The surface that the binder covers is a face of beta strands and adjoining loops, bearing two tryptophans and a tyrosine, on a CBM2 domain-containing protein from Actinomycetes. The binder, a helical minibinder of 88 residues, lays its first two helices across this face. All structures and binding outcomes here are computer predictions, not measurements.

The target sequence is: MSLNSWNGGFVATVTVTAGSSGTNGWTVSMTLPSGATITNTWNAQASGTSGAVRFTNVSYNGRIAAGQSTQFGFQGTGSATGMTPSCTAS

The starting design is: SNQENNARLFAAIKQFMASIRQLEQFARTSGDIGELLKQVRNMFQAIRNFERMLSPEQQRLFRRDIRRLFRMLRRLERRLRRMKAAAQ

Folding the sequences together gives this model.
């Protein structure tokens, strides 16, 4: 994950890398720190804006060949320091 | 410091640019034009919100870079709309 945070806001990009079996859909889970709120998400669908959030693929980026990657991003307000993604593939 | 803050803001602009370039690649290979247009609209909103977070001085400093991001998105949007019209 690449996180860039400044006074009052942040932009994050997340790289989803397929394992040896590839993926046919993916979910990335993370918990946002208190005070951080997502305002925009692209190349993924977000389950919410704060706290425990799940990001799922969109129609064109869920299938990833083994060892290859896709990327999604989100933007928000507050401080996002300390976010750690957890990835689940189907 | 102002120099550290400006470096972070420029890095965010580069993240937006990379994301737009990725959308351009998906537009060349994906048949789901509707979903691509939705993601382009999401990017427009994200960049606009980013711009609103800036002070007037920061807006002036990054004005050319932000205009480039919007130009890239608008060009991509026009291409996608033409592809959608041609697919009807």
């Amino acid at each position: 994950m690449s996180l860039n945070s400044w006074n009052g806001g942040f932009v994050a990009t997340v790289t989803v890398t397929a394992g040896s079996s590839g993926t046919n859909g993916w979910t990335v889970s993370m918990t946002l720190p208190s005070g951080a709120t997502i305002t925009n998400t692209w190349n993924a669908q977000a389950s919410g804006t704060s706290g425990a959030v799940r990001f799922t693929n969109v129609s064109y980026n869920g299938r990833i060949a083994a060892g290859q990657s896709t990327q999604f991003g989100f933007q928000g307000t507050g401080s996002a320091t300390g976010m750690t993604p957890s990835c689940t593939a189907s | 410091s102002n120099q550290e803050n400006n470096a972070r803001l420029f890095a965010a602009i580069k993240q937006f640019m990379a994301s737009i370039r990725q959308l351009e690649q998906f537009a060349r290979t994906s048949g789901d034009i509707g979903e691509l247009l939705k993601q382009v609209r999401n990017m427009f909103q994200a960049i606009r919100n980013f711009e609103r977070m800036l002070s007037p001085e920061q807006q002036r400093l990054f004005r050319r870079d932000i205009r480039r991001l919007f130009r890239m998105l608008r060009r991509l949007e026009r291409r996608l709309r033409r592809m959608k019209a041609a697919a009807q």

Each candidate is made from the best design so far and compared with it. Mutated residues belong to the binder, and the partners they touch belong to the target.

The first candidate combines Arg8 to Asn, Leu23 to Phe, Phe26 to Leu and Ser30 to Ile. Arg8 hydrogen-bonds to Asn4 through its backbone, Leu23 grazes Asn43 and Tyr60, Phe26 lies against Tyr60 and Asn61, and Ser30 meets Tyr60. With these mutations, the best design so far is predicted to be matched, so it stays. Phe23 reaches Trp42 while Leu26 keeps only Tyr60, so gains and losses may cancel.

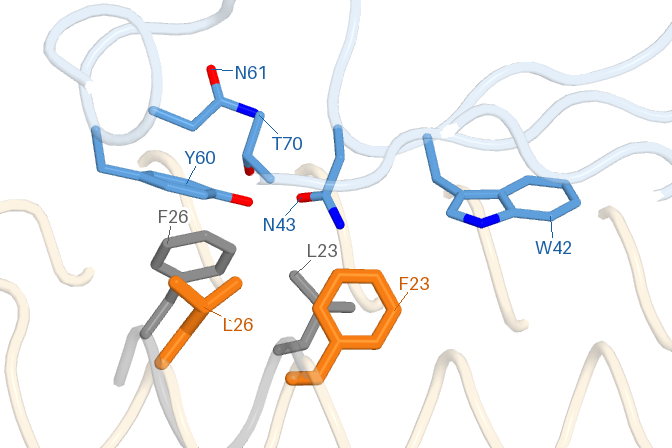
Phe26 to Leu and Leu23 to Phe near target Trp42, Asn43, Tyr60 and Asn61, with old side chains gray, new ones orange and target residues blue. Here and below, any dashes link polar atoms that lie close in one sampled model; only those that persist from model to model count as bonds in the text.

Next, Phe26 to Ala accompanies Ala46 to Leu, in helix 2, where the alanine sits against Asn40 and Trp42 and its backbone bonds to Gln75. The pair is classed as strongly reducing predicted affinity. Leu46 presses on Gln75 as well and may crowd the site, while Ala26 loses Asn61 and offers Tyr60 little surface.

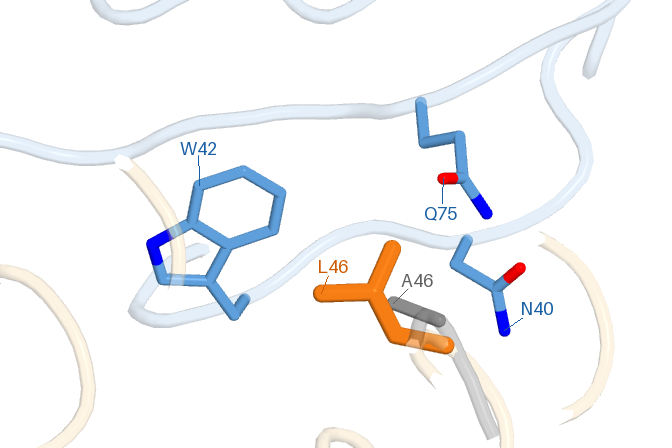
Ala46 to Leu beside target Asn40, Trp42 and Gln75.

Another candidate carries Arg8 to Asn, Gln39 to Asp, Gln45 to Ser and Asp65 to Glu. Gln39 bonds to the Asn43 backbone and leans on Tyr60, whereas Gln45 only brushes Asn40 and Asp65 has no lasting partner. These changes hurt modelled binding. Asp39 keeps the bond and adds one to Tyr60, but placing a charge against Trp42 may be costly.

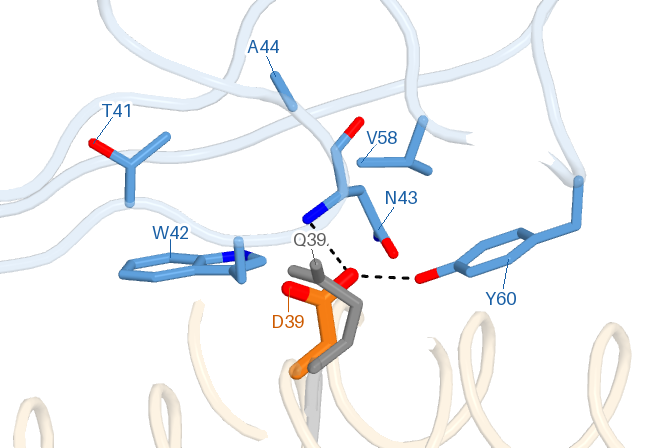
Gln39 to Asp among target Trp42, Asn43 and Tyr60.

Phe16 to Asp and Asn42 to Tyr replace a ring resting on Val11 and Trp42 and an amide bonded to the Thr41 backbone. Versus the best design so far, this variant is predicted to bind about equally well, and it is not kept. Both new residues make only glancing contact, and the contacts do not explain why so little is lost.

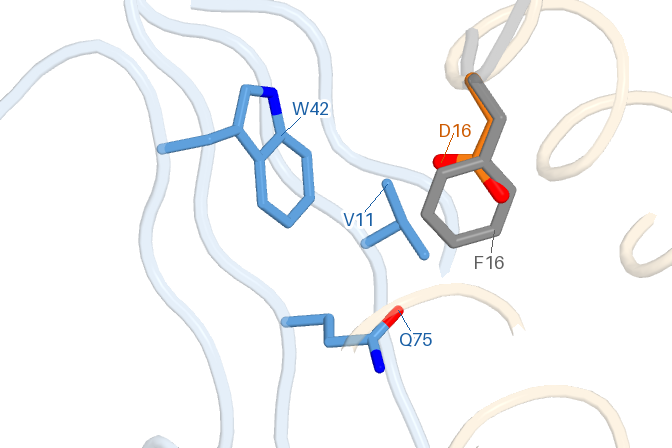
Phe16 to Asp beside target Val11 and Trp42.

Leu23 to Phe returns with Phe50 to Leu, at a helix 2 position touching Trp6. If both are made, the expected result is a match, leaving the starting design in place. Phe23 again reaches Trp42 and Asn43, and Leu50 retains Trp6, suggesting that a nonaromatic hydrophobe can serve there.

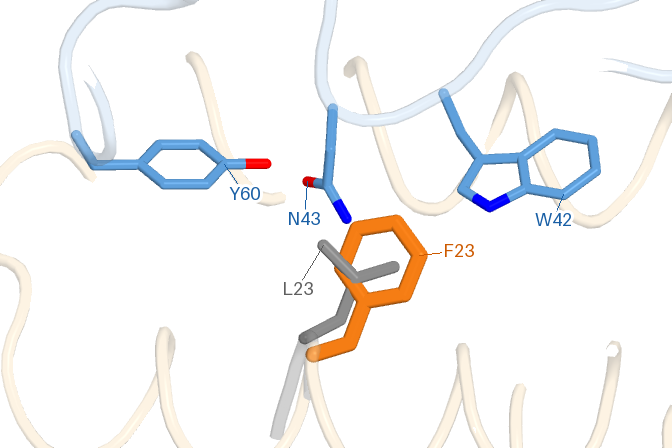
Leu23 to Phe near target Trp42, Asn43 and Tyr60.

Ala12 to Glu, Leu23 to Tyr and Leu36 to Phe follow. Ala12 nestles against Trp6 and Val11, Leu23 is peripheral, and Leu36 touches Tyr60. The prediction classes this set as sharply affinity-reducing. No reliable bound arrangement emerges, so new contacts cannot be read, although a charged glutamate seems ill suited to the alanine's nonpolar surroundings.

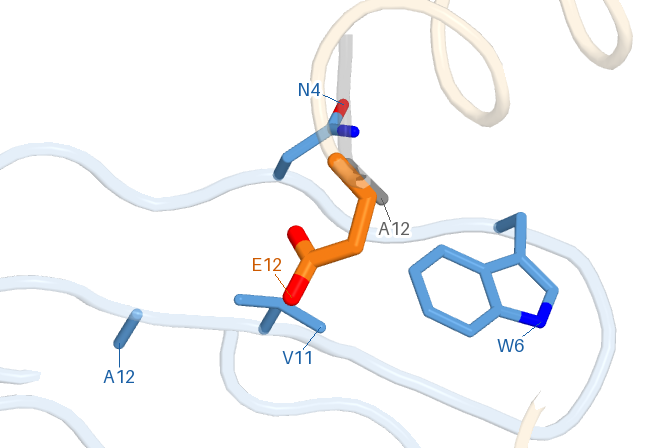
Ala12 to Glu near target Trp6 and Val11, with the variant superimposed on the earlier design's pose.

Glu35 to Lys and Phe50 to Asp alter the contacts with Val58 and Tyr60 at one end of helix 2 and with Trp6 at the other. Computed binding suffers greatly. Lys35 shifts to Ser59, and Asp50 bonds to Gln75 while remaining against Trp6. That bond probably cannot repay the cost of stripping water from a carboxylate beside the ring.

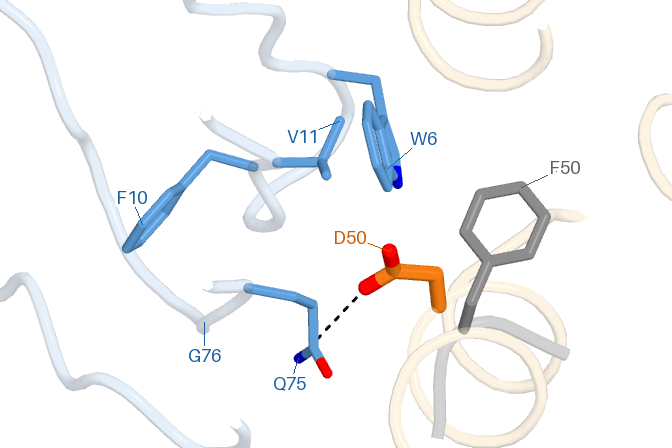
Phe50 to Asp near target Trp6 and Gln75.

The next candidate joins Ala11 to Asp, at a position skimming Asn4, with Leu23 to Asp, Phe26 to Leu and Phe50 to Tyr, which affect the Tyr60 and Trp6 patches. It is predicted to be a far weaker binder than the best design so far. Asp23 bonds to Asn43 but brings charge against Tyr60, which Leu26 now scarcely reaches. Tyr50 keeps Trp6, yet the binder's Gln15 loses its bonds to Ser2. Added polarity near the target's rings may be responsible.

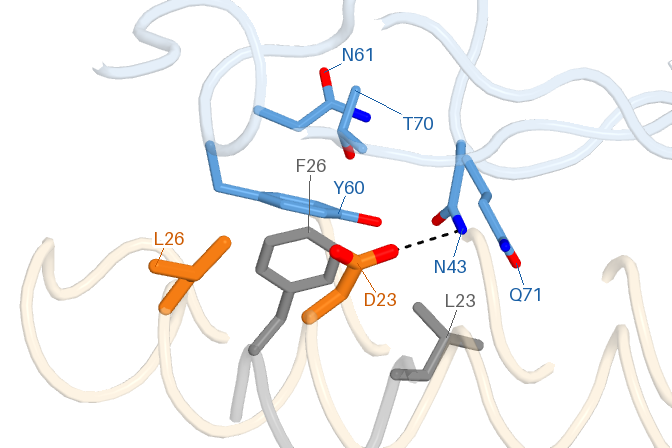
Leu23 to Asp and Phe26 to Leu near target Asn43, Tyr60 and Asn61.

Met43 to Leu and Met53 to Arg replace helix 2 methionines lying on Trp42 and Trp6, respectively. With both in place, the starting design is predicted to be outperformed, and this candidate becomes the best design so far. Leu43 stays on Trp42, Arg53 turns to Thr77, and the binder's Gln22 gains bonds to Asn43 and Gln71. The less flexible leucine may seat better on the ring, although neither mutation is tested alone.

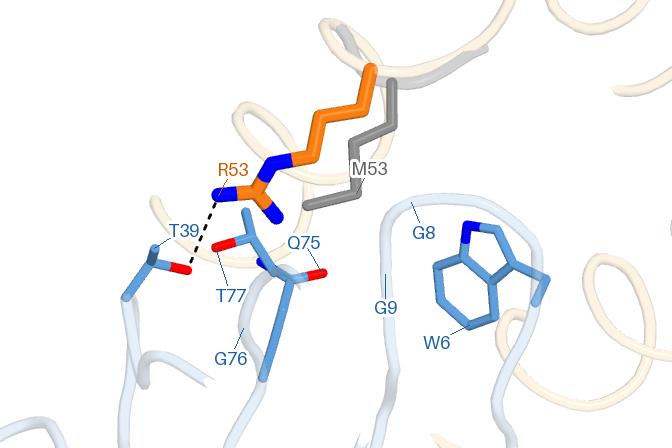
Met53 to Arg near target Trp6 and Thr77.

On this background come Arg8 to Asn and Leu9 to Gln, both at residues now touching Trp6, together with Phe26 to Ala beside Tyr60 and Asn61, and Arg53 to Met beside Thr77. The computed classification is affinity-reducing. Asn8 bonds to the Ser5 backbone, and Gln9 and Met53 both contact Trp6. Ala26 again loses Asn61, making reduced coverage of that loop a plausible cause.

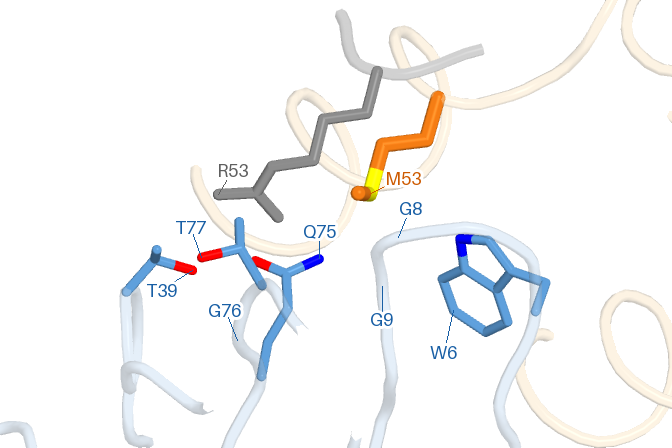
Arg53 to Met near target Trp6, Gly9 and Thr77.

Glu35 to Ala, Gln39 to Ala and Leu43 to Tyr change successive turns of helix 2, which face Val58, Tyr60, Asn43 and Trp42. Together they badly hurt predicted binding. The alanines retain only Tyr60, giving up Val58 and the Asn43 backbone bond. Tyr43 makes its own bond to Asn43, but its bulk may disturb the fit around Trp42.

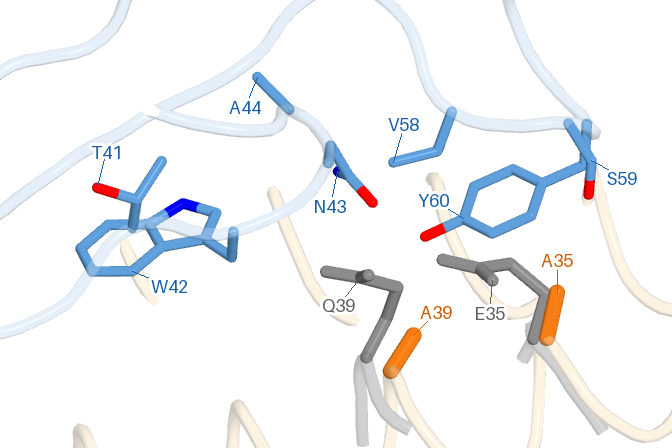
Gln39 to Ala and Glu35 to Ala near target Asn43, Val58 and Tyr60.

Phe26 to Ile, Ser30 to Val and Glu35 to Val all involve neighbours of Tyr60. Against the best design so far, this candidate is an equally good binder in the model and is not adopted. All three still touch Tyr60, and Val35 keeps Val58. Branched hydrophobes appear adequate here, even without the Asn61 contact.

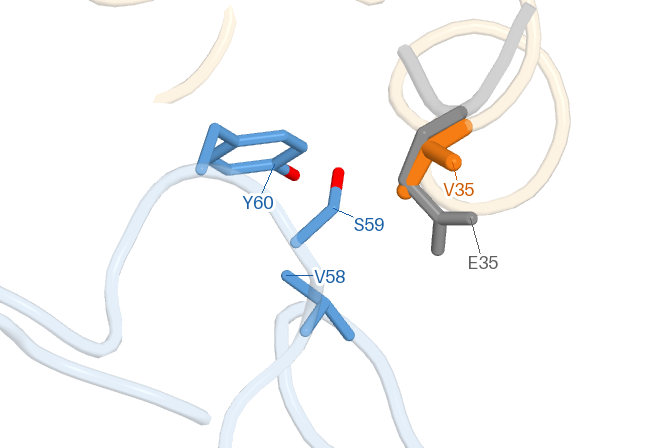
Glu35 to Val near target Val58, Ser59 and Tyr60.

Arg8 to Asn, beside Trp6, is then paired with Ala46 to Pro, beside Asn40 and Trp42. If these go ahead, the best design so far is expected to remain much the better binder. Asn8 only skims Asn4 and Ser5. Pro46 keeps the alanine's partners, but proline lacks the backbone amide hydrogen that a helix needs and may distort this closely fitted segment.

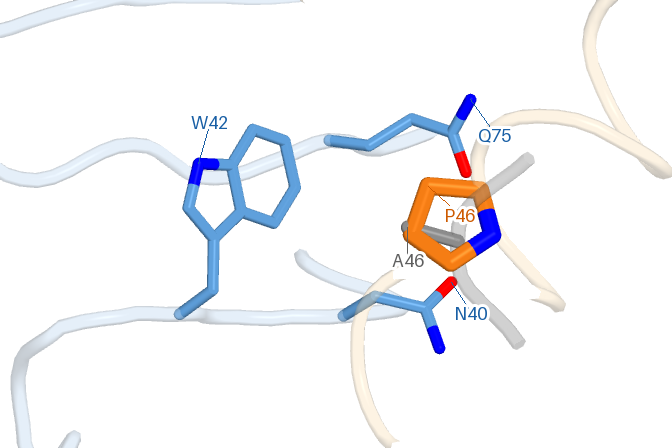
Ala46 to Pro beside target Asn40, Trp42 and Gln75.

Phe50 to Glu and Arg53 to Thr replace residues resting on Trp6 and Thr77. This mutant is classed as greatly lowering predicted affinity. Glu50 bonds to Gln75 and lies against Trp6 and Val11, while Thr53 hardly reaches the target. As with aspartate, charge in this nonpolar patch is the likely liability.

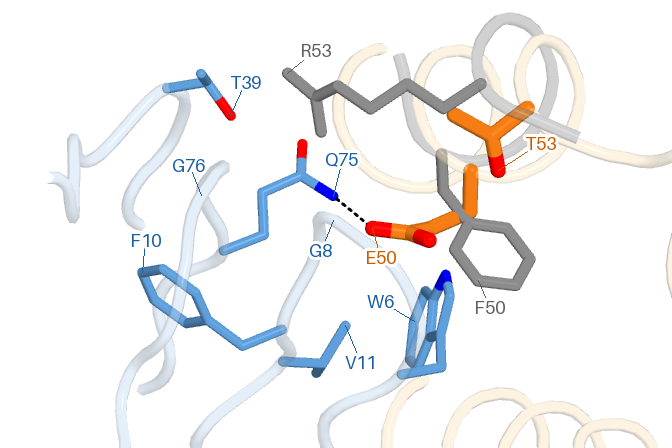
Phe50 to Glu and Arg53 to Thr near target Trp6, Val11 and Gln75.

Asn5 to Asp, Arg8 to Asn and Leu9 to Gln alter the start of helix 1, where Asn5 grazes Trp6 and Asn7 and the other two contact Trp6. The changes help modelled binding and are carried forward. Asp5 settles against Trp6 and bonds to the Asn7 backbone, Asn8 bonds to the Ser5 backbone, and Gln9 keeps Trp6. Short polar groups seem to suit this edge, although Asn8 also appears in earlier candidates that bring no gain.

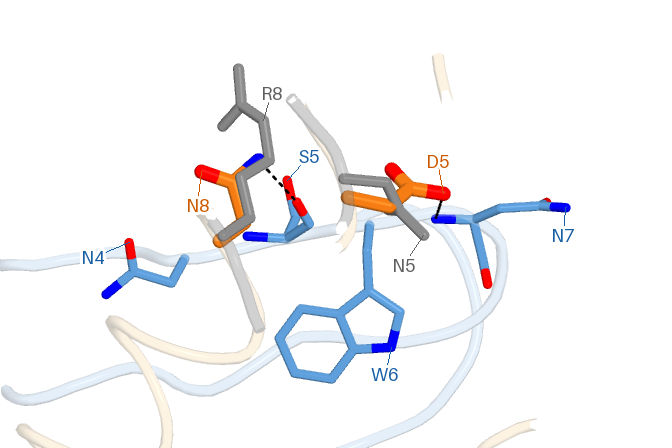
Arg8 to Asn and Asn5 to Asp beside target Ser5, Trp6 and Asn7.

The following candidate combines Ala11 to Gly, Leu23 to Val, Leu37 to Arg and Arg53 to Met. Ala11 and Leu23 touch the target only lightly, Leu37 has no steady partner, and Arg53 meets Thr77. Versus the best design so far, it is predicted to be the stronger binder and takes its place. Met53 returns to Trp6, plausibly adding nonpolar cover, while the other three remain marginal or out of contact. The earlier setback with Met53 cautions against crediting it alone.

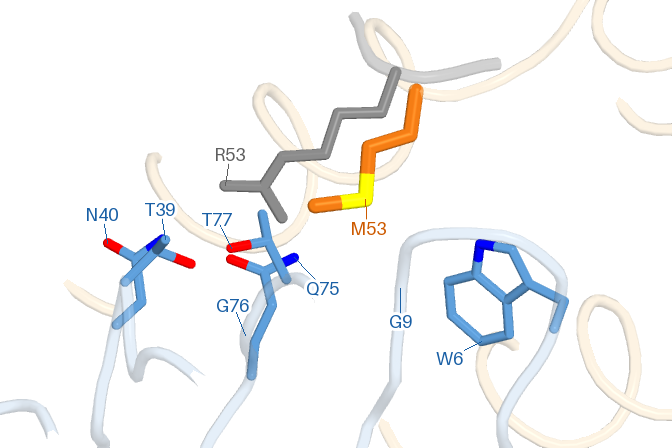
Arg53 to Met near target Trp6 and Thr77.

Gln45 to Asp, Ala46 to Asn, Asn49 to Tyr and Met53 to Leu come next. Gln45 brushes Asn40, Ala46 fits against Asn40 and Trp42, Asn49 bonds to Thr39 and Gln75, and Met53 covers Trp6. With these, the best design so far is predicted to stay far ahead. Asn46 adds a bond to Gln75, but Tyr49 trades its bonds for nonpolar contact and Leu53 loses the target. Crowding at position 46 is again a possibility.

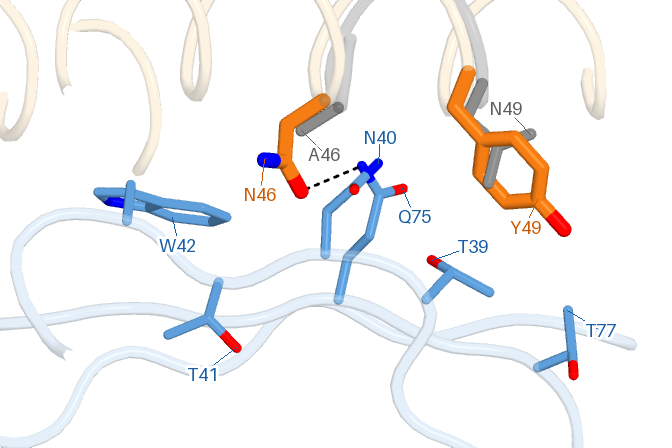
Ala46 to Asn and Asn49 to Tyr near target Thr39, Asn40, Trp42 and Gln75.

Gln15 to Tyr is combined with Phe26 to Met and Leu36 to Met, both adjoining Tyr60. Gln15 bonds to Ser2, Asn4 and Thr13. The candidate is classed as affinity-reducing in the prediction. Tyr15 still lies on Val11 and Thr13 but makes none of those bonds, a likely cost. Both methionines keep Tyr60, though Asn61 is lost.

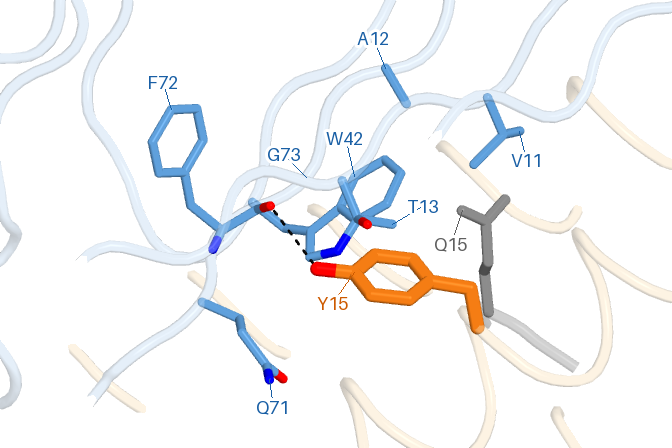
Gln15 to Tyr near target Val11 and Thr13.

Asp32 to Gln, Gln39 to Leu and Leu43 to Met replace residues bonded to Ser59, bonded to the Asn43 backbone and resting on Trp42, respectively. Computed binding is severely hurt. Gln32 and Leu39 touch Tyr60 but forfeit both bonds, and Met43 stays on Trp42. The added surface contact apparently cannot replace the polar anchors.

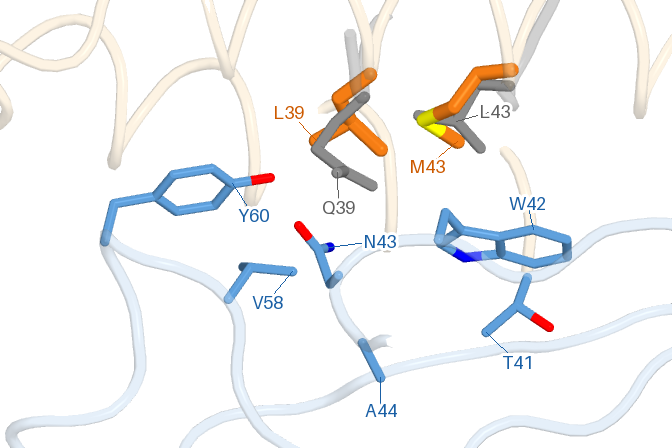
Gln39 to Leu and Leu43 to Met near target Trp42, Asn43 and Tyr60.

The best design overall is therefore the one that introduces Gly11, Val23 and Arg37. It also carries Asp5, Asn8, Gln9 and Leu43, with Met53 restored. It is predicted to bind far better than the starting design, with a confidently modelled interface.

Its sequence is: SNQEDNANQFGAIKQFMASIRQVEQFARTSGDIGELRKQVRNLFQAIRNFERMLSPEQQRLFRRDIRRLFRMLRRLERRLRRMKAAAQ

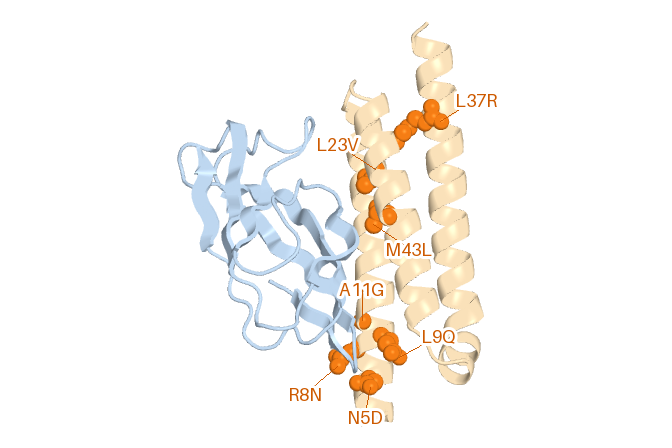
The final complex, with the target pale blue, the binder pale orange and side chains that differ from the start shown as orange spheres.

Although mutations are only tested in groups, the predictions favor largely nonpolar coverage of the target's Trp6, Trp42 and Tyr60. On the binder, this means Phe or Leu at 50 and Met at 53 for Trp6, Leu at 43 for Trp42, and a sizeable hydrophobe such as Phe or Ile at 26, alongside Leu36, for Tyr60. Binder positions 12 and 46 appear best left as alanine, while Phe16 seems less essential than its contacts imply.

Around this core, the predictions favor hydrogen bonds from the binder's Asp5, Asn8, Gln15, Asp32, Gln39 and Asn49. They disfavor acidic residues at 50, larger residues or proline at 46, alanine at 26, and replacement of the glutamines at 15 and 39. An extra hydrogen bond is not expected to compensate for buried charge or crowding beside the target's rings.